Mutating a minibinder against a DUF2846 protein

The target is a DUF2846 domain-containing protein from Variovorax paradoxus.

Target sequence: MDLRLACTAIAALLLTACGATGPQFTSAEAPTGESSAIYIYRPSKFAAGGFSPLLVIDDKVIGKISSGSYARRNLDAGVHKIELRRPSEAYGKFKTRSLEVTTKPGSTTYIRYHVEHKGPGEDIGSVAMTAGGLPVPMFMPVIDHMLVAVDPHDGLTEIKETRSIE

Starting binder: SLSEKEIEEAKENFKELGKQVFDYFVDNGIMGPEMVEKKLKKALKEFEKYLKENGDFKPEKIVDIIEKYLSN

Computed backbone of the complex, before any changes:
């Protein structure tokens, strides 16, 4: 039996079935030459799971970064701006999150898109709302959206649970 | 039991609060607009059932039902 032929057939079927979802992360790909690699990943969490902002690197839109996904770019070493922008005008007042990183030639940088409810006493924001013209106290969730440059060991461990946006 | 007019007024109060909740969730990246709308529509159906089964309601009930559906 030719196991290589069976593996090739399985891989081909997976590629044809992977419409909107990319392959799971397996290993970091080193940058070419004097360039640098930047990984941006979003650990899978229930918080904000139906919200996928636009990932932007150096003013170029990469795509939407959903829960449990990652993106990779091989870029010149130097200063890079990573942003999370509102997915559309329907997200009105969602404010852009931004992180600037400086990369060295041959380096690999891991950036976590961290989504978290703030702790119990700090999860609740009082928002003035009305019903029938009367004030109605509402306890609203407070969710942080953050870009964090992380230690490569932590980044490599966490990104293995994600799959490519591509 | 509540009159049909009173039920419609209570539903309008629910929708007024629901619009503000919708804006908060979408503006803060908590949930997408389609999902919030879906959950608020379900919450409104439960609120309408509550109104028909009870002859009275308190404004806190609107909050309780909305929170129930948006916490899932």
């Amino acid at each position: 039996m030719d196991l290589r032929l069976a593996c090739t057939a399985i891989a081909a079927l997976l590629l044809t079935a992977c419409g909107a979802t990319g392959p799971q992360f397996t290993s970091a790909e080193a940058p070419t030459g004097e360039s640098s690699a930047i990984y941006i990943y979003r650990p899978s969490k229930f918080a904000a799971g139906g919200f996928s902002p636009l990932l932007v690197i150096d003013d170029k839109v990469i795509g939407k970064i959903s829960s449990g996904s990652y993106a990779r770019r091989n870029l010149d070493a130097g200063v890079h701006k990573i942003e999370l922008r509102r997915p559309s005008e329907a997200y009105g007042k969602f404010k852009t999150r931004s992180l600037e990183v400086t990369t060295k030639p041959g380096s690999t940088t891991y950036i976590r898109y961290h989504v978290e409810h703030k702790g119990p006493g700090e999860d609740i924001g009082s928002v003035a709302m009305t019903a029938g013209g009367l004030p109605v106290p509402m306890f609203m969730p407070v969710i942080d959206h953050m870009l964090v440059a992380v230690d490569p060991h932590d980044g490599l461990t966490e990104i293995k649970e994600t799959r490519s946006i591509e | 039991s509540l009159s049909e007019k009173e039920i419609e007024e209570a539903k309008e109060n629910f929708k007024e609060l629901g619009k503000q909740v919708f804006d908060y969730f979408v503006d803060n990246g908590i949930m997408g607009p389609e999902m919030v709308e879906k959950k608020l529509k379900k919450a409104l159906k439960e609120f309408e059932k509550y109104l028909k089964e009870n002859g009275d309601f308190k404004p806190e009930k609107i909050v309780d039902i909305i929170e129930k559906y948006l916490s899932n």

Every structure and binding outcome here is a computational prediction, and none has been measured in an experiment.

Trial 1. Q: How does the starting binder, our first incumbent, respond to V26E/N28K/G29D? A: The variant scores far below it and cannot be placed reliably on the target. In the incumbent, V26 lies against target Y91, while the backbones of N28 and G29 hydrogen-bond to target H145. Three new charges may disturb this end of helix 1, by spoiling a nonpolar contact or straining the backbone.

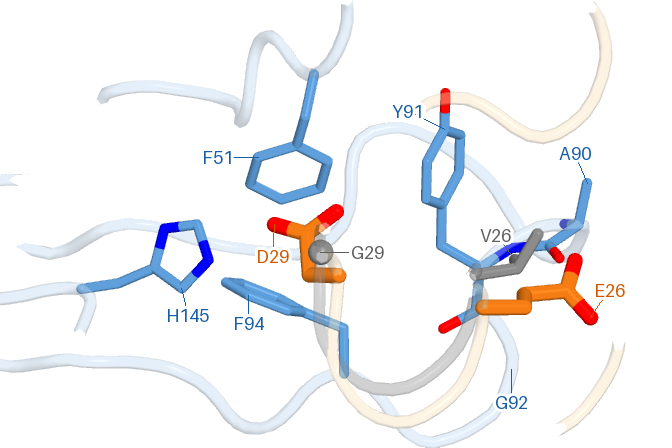
G29D and V26E overlaid on the earlier pose near target Y91 and H145, with old side chains gray, new ones orange and target residues blue. Throughout, dashed lines are the polar contacts of just the one model drawn; the text follows the consensus of the predictions, so the two can differ.

Trial 2. Q: What happens with two aromatics, G29F/V63Y? A: They are predicted to weaken binding greatly, and no dependable pose emerges. Binder G29 sits in the loop after helix 1, and V63, in helix 3, meets target M138. Glycine permits turns that other residues resist, and a tyrosine may crowd M138, so either mutation could be responsible.

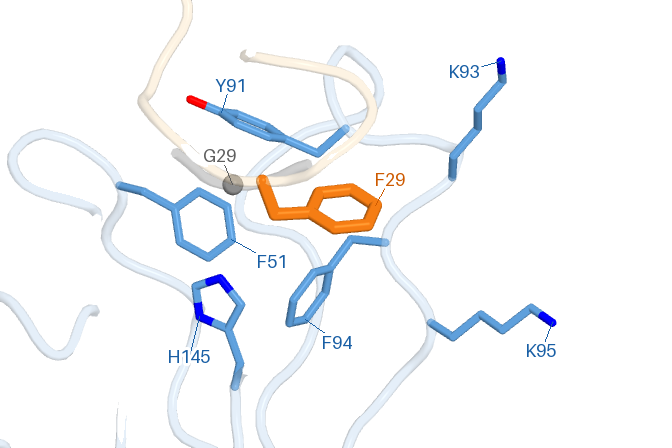
G29F with target F51, Y91, F94 and H145.

Trial 3. Q: What about L17M/Y24F, both in helix 1? A: The calculation strongly disfavors the pair and leaves the pose uncertain. Binder L17 nestles against target M129 and M138. Binder Y24 touches target V127 and M140 and hydrogen-bonds to the P141 backbone. Phenylalanine keeps the ring but lacks the hydroxyl, a plausible cost, though the more flexible methionine may also contribute.

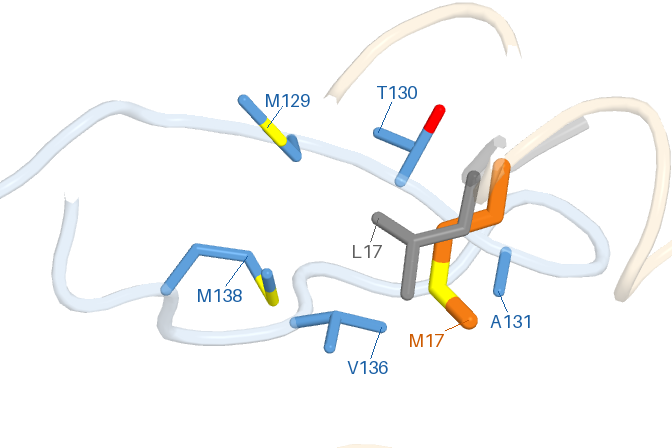
L17M overlaid on the earlier pose near target M129, V136 and M138.

Trial 4. Q: Where does G18A/M31D leave the design? A: It is predicted to bind more tightly and becomes the incumbent. In the binder's loop, M31 had no lasting contact, whereas D31 hydrogen-bonds to the backbone of target G50. Aspartate is a good acceptor for an exposed backbone amide. Binder A18 stays off the interface but may steady helix 1, so the credit cannot be divided.

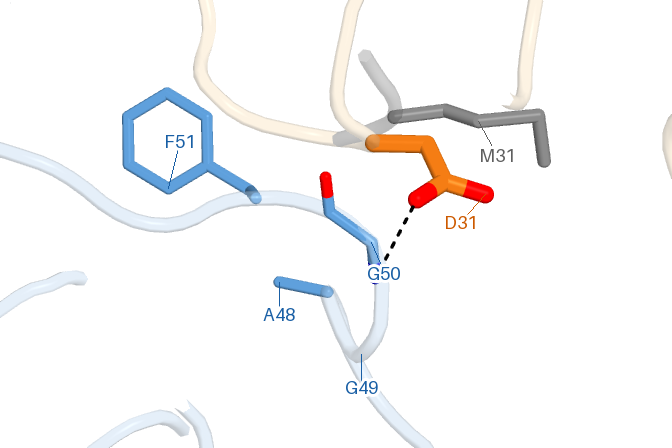
M31D beside target A48, G49, G50 and F51.

Trial 5. Q: What follows from V21L/Y24L/G29T/P33M? A: This variant scores far below the incumbent and adopts a different pose. Binder L21 and L24 leave target M129 for a patch around F46, and the bond from position 24 to target P141 disappears. Binder T29 loses the bond to target H145, and M33 gives up proline's contacts with target A90 and Y91. The new contacts apparently cannot replace the old anchors.

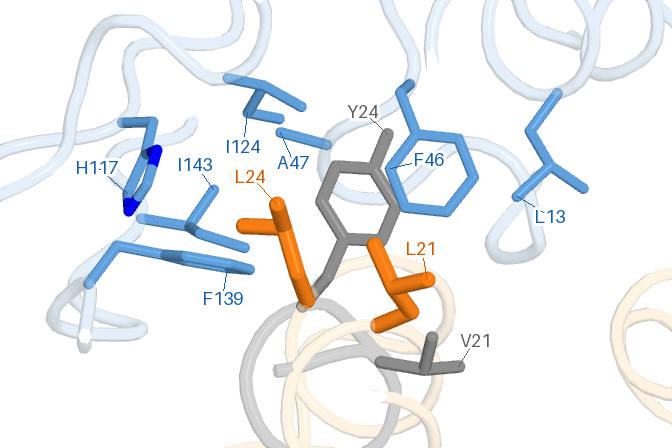
Y24L and V21L near target F46, A47, I124 and F139, with the old binder overlaid on the new pose.

Trial 6. Q: How does L17F/V26Y/P33F/V63L fare? A: It is predicted to diminish binding sharply, and its placement is unreliable. The incumbent's L17 and V63 share target V136 and M138, while its V26 and P33 share target Y91. All four side chains grow, so overcrowding of these patches is a reasonable guess.

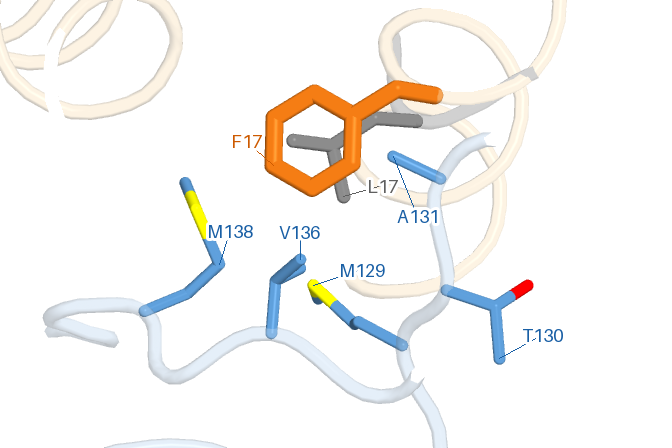
L17F overlaid on the earlier pose near target M129, V136 and M138.

Trial 7. Q: What does E8K/P59V do? A: The calculation favors it, and both mutations are carried forward. Binder P59, in helix 3, had no persistent contact, but V59 rests against target T130 and V136, a surface that suits a small nonpolar group. Binder position 8 stays clear of the target. Helix 1 also rearranges its contacts: L17 trades target M129 for A128, and E16 loses its bonds to target T130 and G132. The valine is the likelier contributor, though it is not tested alone.

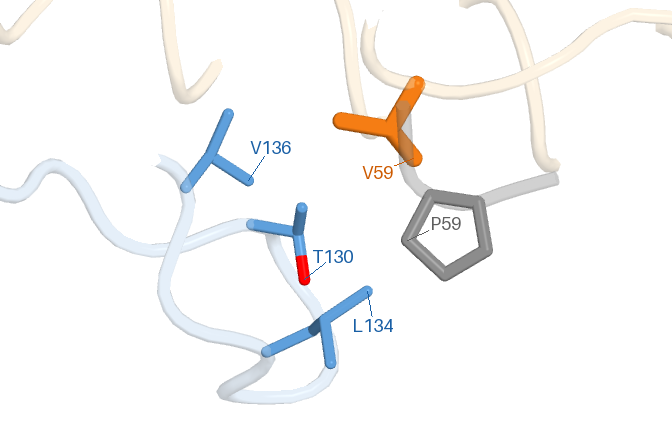
P59V with target T130, L134 and V136.

Trial 8. Q: What is the verdict on G32D/E60Q? A: Binding is predicted to weaken greatly, with no trustworthy pose. Binder G32 makes a backbone-to-backbone hydrogen bond with target G50, which aspartate could also make, and E60 has no regular partner on the target. The contacts do not explain this result.

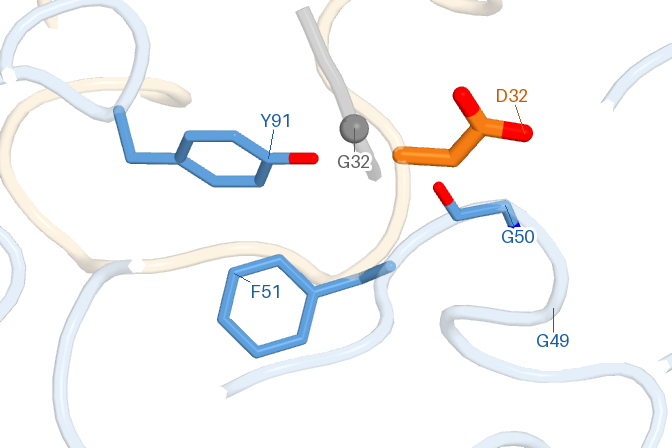
G32D overlaid on the earlier pose near target G49, G50, F51 and Y91.

Trial 9. Q: How does N13T/F22W/E67W compare? A: It scores below the incumbent, and the pose shifts. Binder W67 lies against target M140 and P141, where E67 only grazed M138 and F139, and W22 just brushes target A90. Binder T13 touches target A131 but loses asparagine's hydrogen bond to its backbone. The added bulk may displace the binder, so new contacts need not mean a better fit.

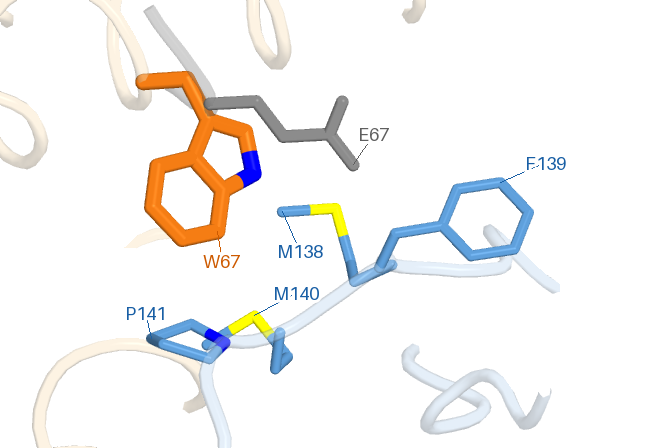
E67W with target M138, F139, M140 and P141.

Trial 10. Q: What comes of L17Q/E67V? A: The variant is predicted to bind far more weakly and finds no convincing pose. Binder L17 currently leans on target A128, and E67 is only at the fringe of the interface. Putting a polar amide in place of leucine beside a nonpolar surface is the more obvious suspect, but the valine is not cleared.

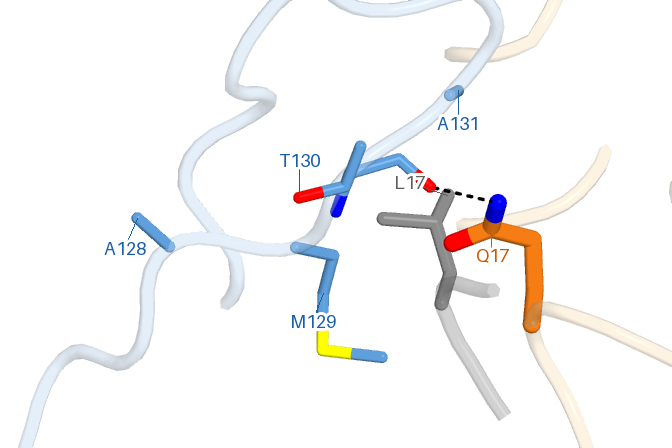
L17Q with target A128, M129, T130 and A131.

Trial 11. Q: How does the calculation treat Y24F/D31G? A: It disfavors the pair heavily, leaving the binding mode unresolved. The binder's Y24 hydroxyl and D31 carboxylate bond to the target backbone at P141 and G50, respectively, and both groups are removed. Y24F has now appeared in two large losses, which suggests that the hydroxyl matters, although each had a second mutation.

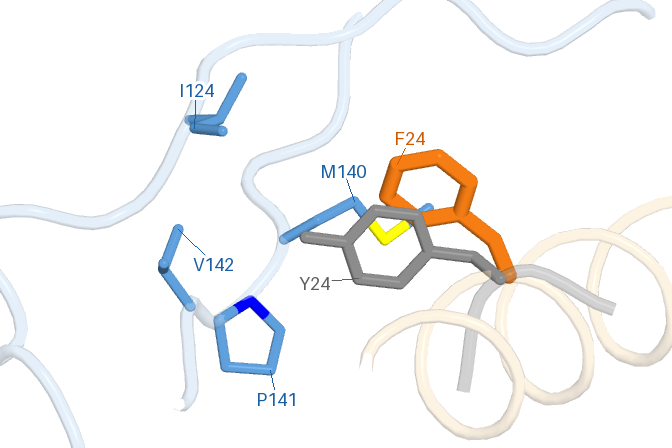
Y24F overlaid on the earlier pose near target M140, P141 and V142.

Trial 12. Q: What about the neighboring mutations V26Y/D27V? A: They are predicted to diminish binding severely, and the pose is in doubt. Binder D27 lies along target K93 and hydrogen-bonds to its backbone, with a further backbone bond to target F94. Valine cannot supply the side-chain bond, and a tyrosine at binder position 26 may fit poorly against target Y91.

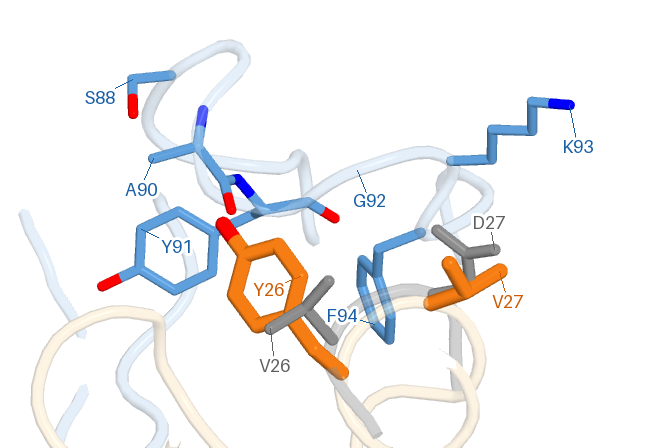
D27V and V26Y overlaid on the earlier pose near target Y91, K93 and F94.

Trial 13. Q: What is the effect of E16D/Y24H/E67S? A: The design scores far below the incumbent. Binder H24 touches target V127, M129 and M140 but makes no bond to P141, perhaps because histidine is shorter than tyrosine. Binder D16 only skims target T130, where E16 lay against T130 and A131, and S67 hardly reaches target M138. All three side chains shorten, and lost reach may be the common problem.

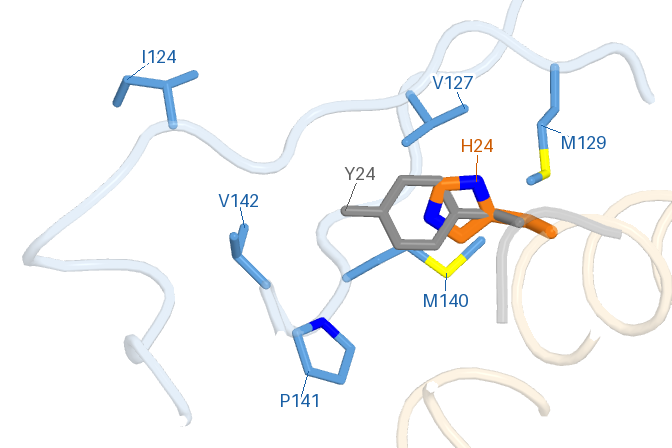
Y24H with target V127, M129, M140 and P141.

Trial 14. Q: How does V26M/G32D/F57Y/E67L turn out? A: It is predicted to strengthen binding and becomes the incumbent. Binder M26 extends valine's contact with target Y91 to A90, and L67 settles against target M138. Both plausibly help by matching nonpolar surfaces. Binder Y57 stays off the interface, while in helix 1, L17 regains target M129, and N13 and E16 bond to the target's G132 backbone. Binder D32 keeps the backbone bond to target G50, so G32D, part of the loss in trial 8, is tolerated in this setting.

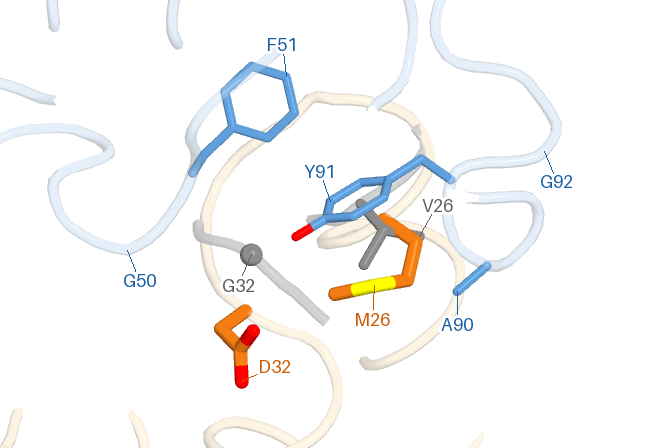
V26M and G32D with target G50, F51, A90 and Y91.

Trial 15. Q: What happens with V21A/E60Q/V63G? A: The combination is predicted to boost binding and is kept. Binder A21 and G63 only lightly touch the target, where the valines pressed against M129 and M138. However, binder Q60 gains a hydrogen bond to the backbone of target P137, F25 gains contact with target M140, and V59 with target A131. Smaller residues may let the helices seat more closely, and glutamine, unlike glutamate, can donate a bond to a backbone carbonyl. Both mutations from trial 8 are now in the incumbent, so context evidently matters.

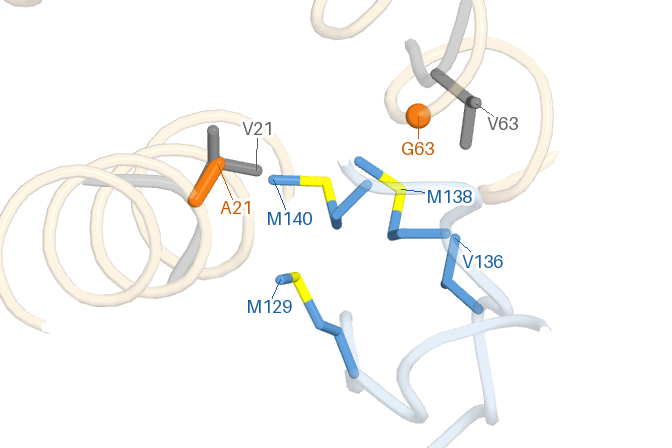
V21A and V63G with target M129, V136, M138 and M140.

Trial 16. Q: Where does F25W/M26N stand? A: It is strongly disfavored by the calculation, with no well-defined pose. Binder F25 fits against target M140 and P141, and M26 against target A90 and Y91. Tryptophan may be too large for the first site, and asparagine too polar for the second.

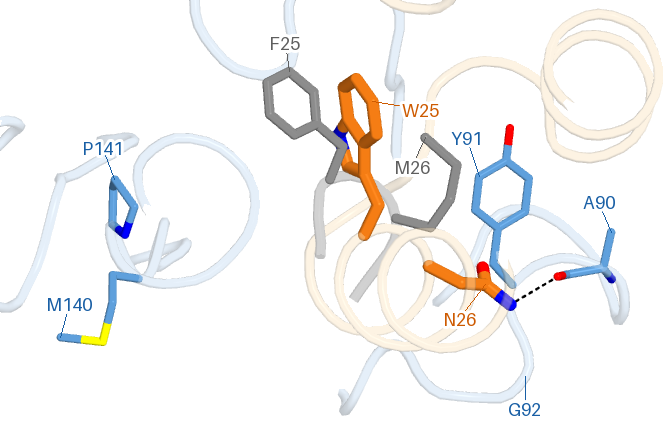
M26N and F25W with target A90, Y91, M140 and P141.

Trial 17. Q: What does E37K/K61I change? A: The variant scores about level with the incumbent, which stays. Neither binder position, 37 in helix 2 or 61 in helix 3, holds a contact with the target before or after, which is consistent with the unchanged prediction.

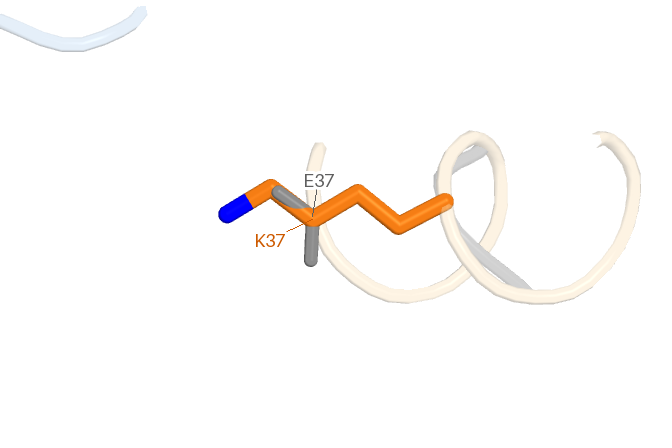
E37K, with no target residue close enough to be drawn.

The best design overall comes from trial 15 and carries E8K/G18A/V21A/V26M/M31D/G32D/F57Y/P59V/E60Q/V63G/E67L. It scores far above the start, and its interface is predicted with confidence.

Final binder: SLSEKEIKEAKENFKELAKQAFDYFMDNGIDDPEMVEKKLKKALKEFEKYLKENGDYKVQKIGDIILKYLSN

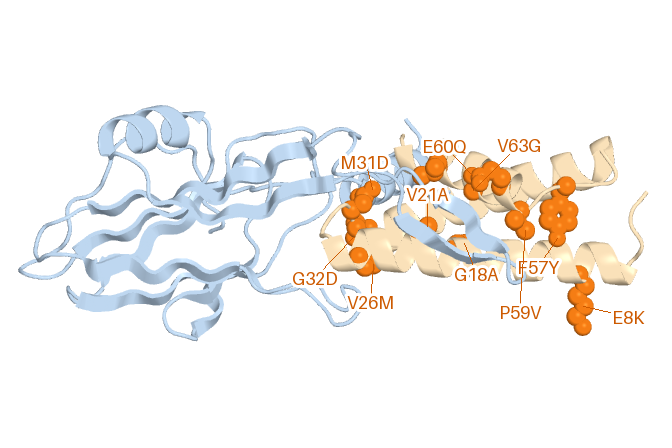
The final complex, with the target pale blue, the binder pale orange and side chains that differ from the start shown as orange spheres.

What does this target want from a binder? The predictions favor nonpolar packing pinned by hydrogen bonds to the target's backbone, although every trial combines mutations and each single preference is therefore an inference.

Against the target's methionine-rich strands and loop (M129, V136, M138, M140 and P141), they favor binder L17, Y24, F25, I30, V59 and L67, with small residues at 21 and 63. Tyrosine at 24 offers both a ring for packing and a hydroxyl for target P141. Around this patch, binder N13, E16, Q20 and Q60 supply polar side chains that reach the target backbone at G132, T130 and P137.

At the target's A90 and Y91, the predictions favor a flexible nonpolar methionine at binder position 26 alongside P33, with D27 bonding to target K93. The binder's loop works largely through its backbone: N28 and G29 bond to target H145, D31 now to target Y91, and D32 to target G50.

The calculation disfavors every tested combination that replaces binder L17, Y24 or G29, that puts a polar or aromatic residue at 26, or that enlarges 21, 25, 33 or 63. Those are the mutations to avoid first.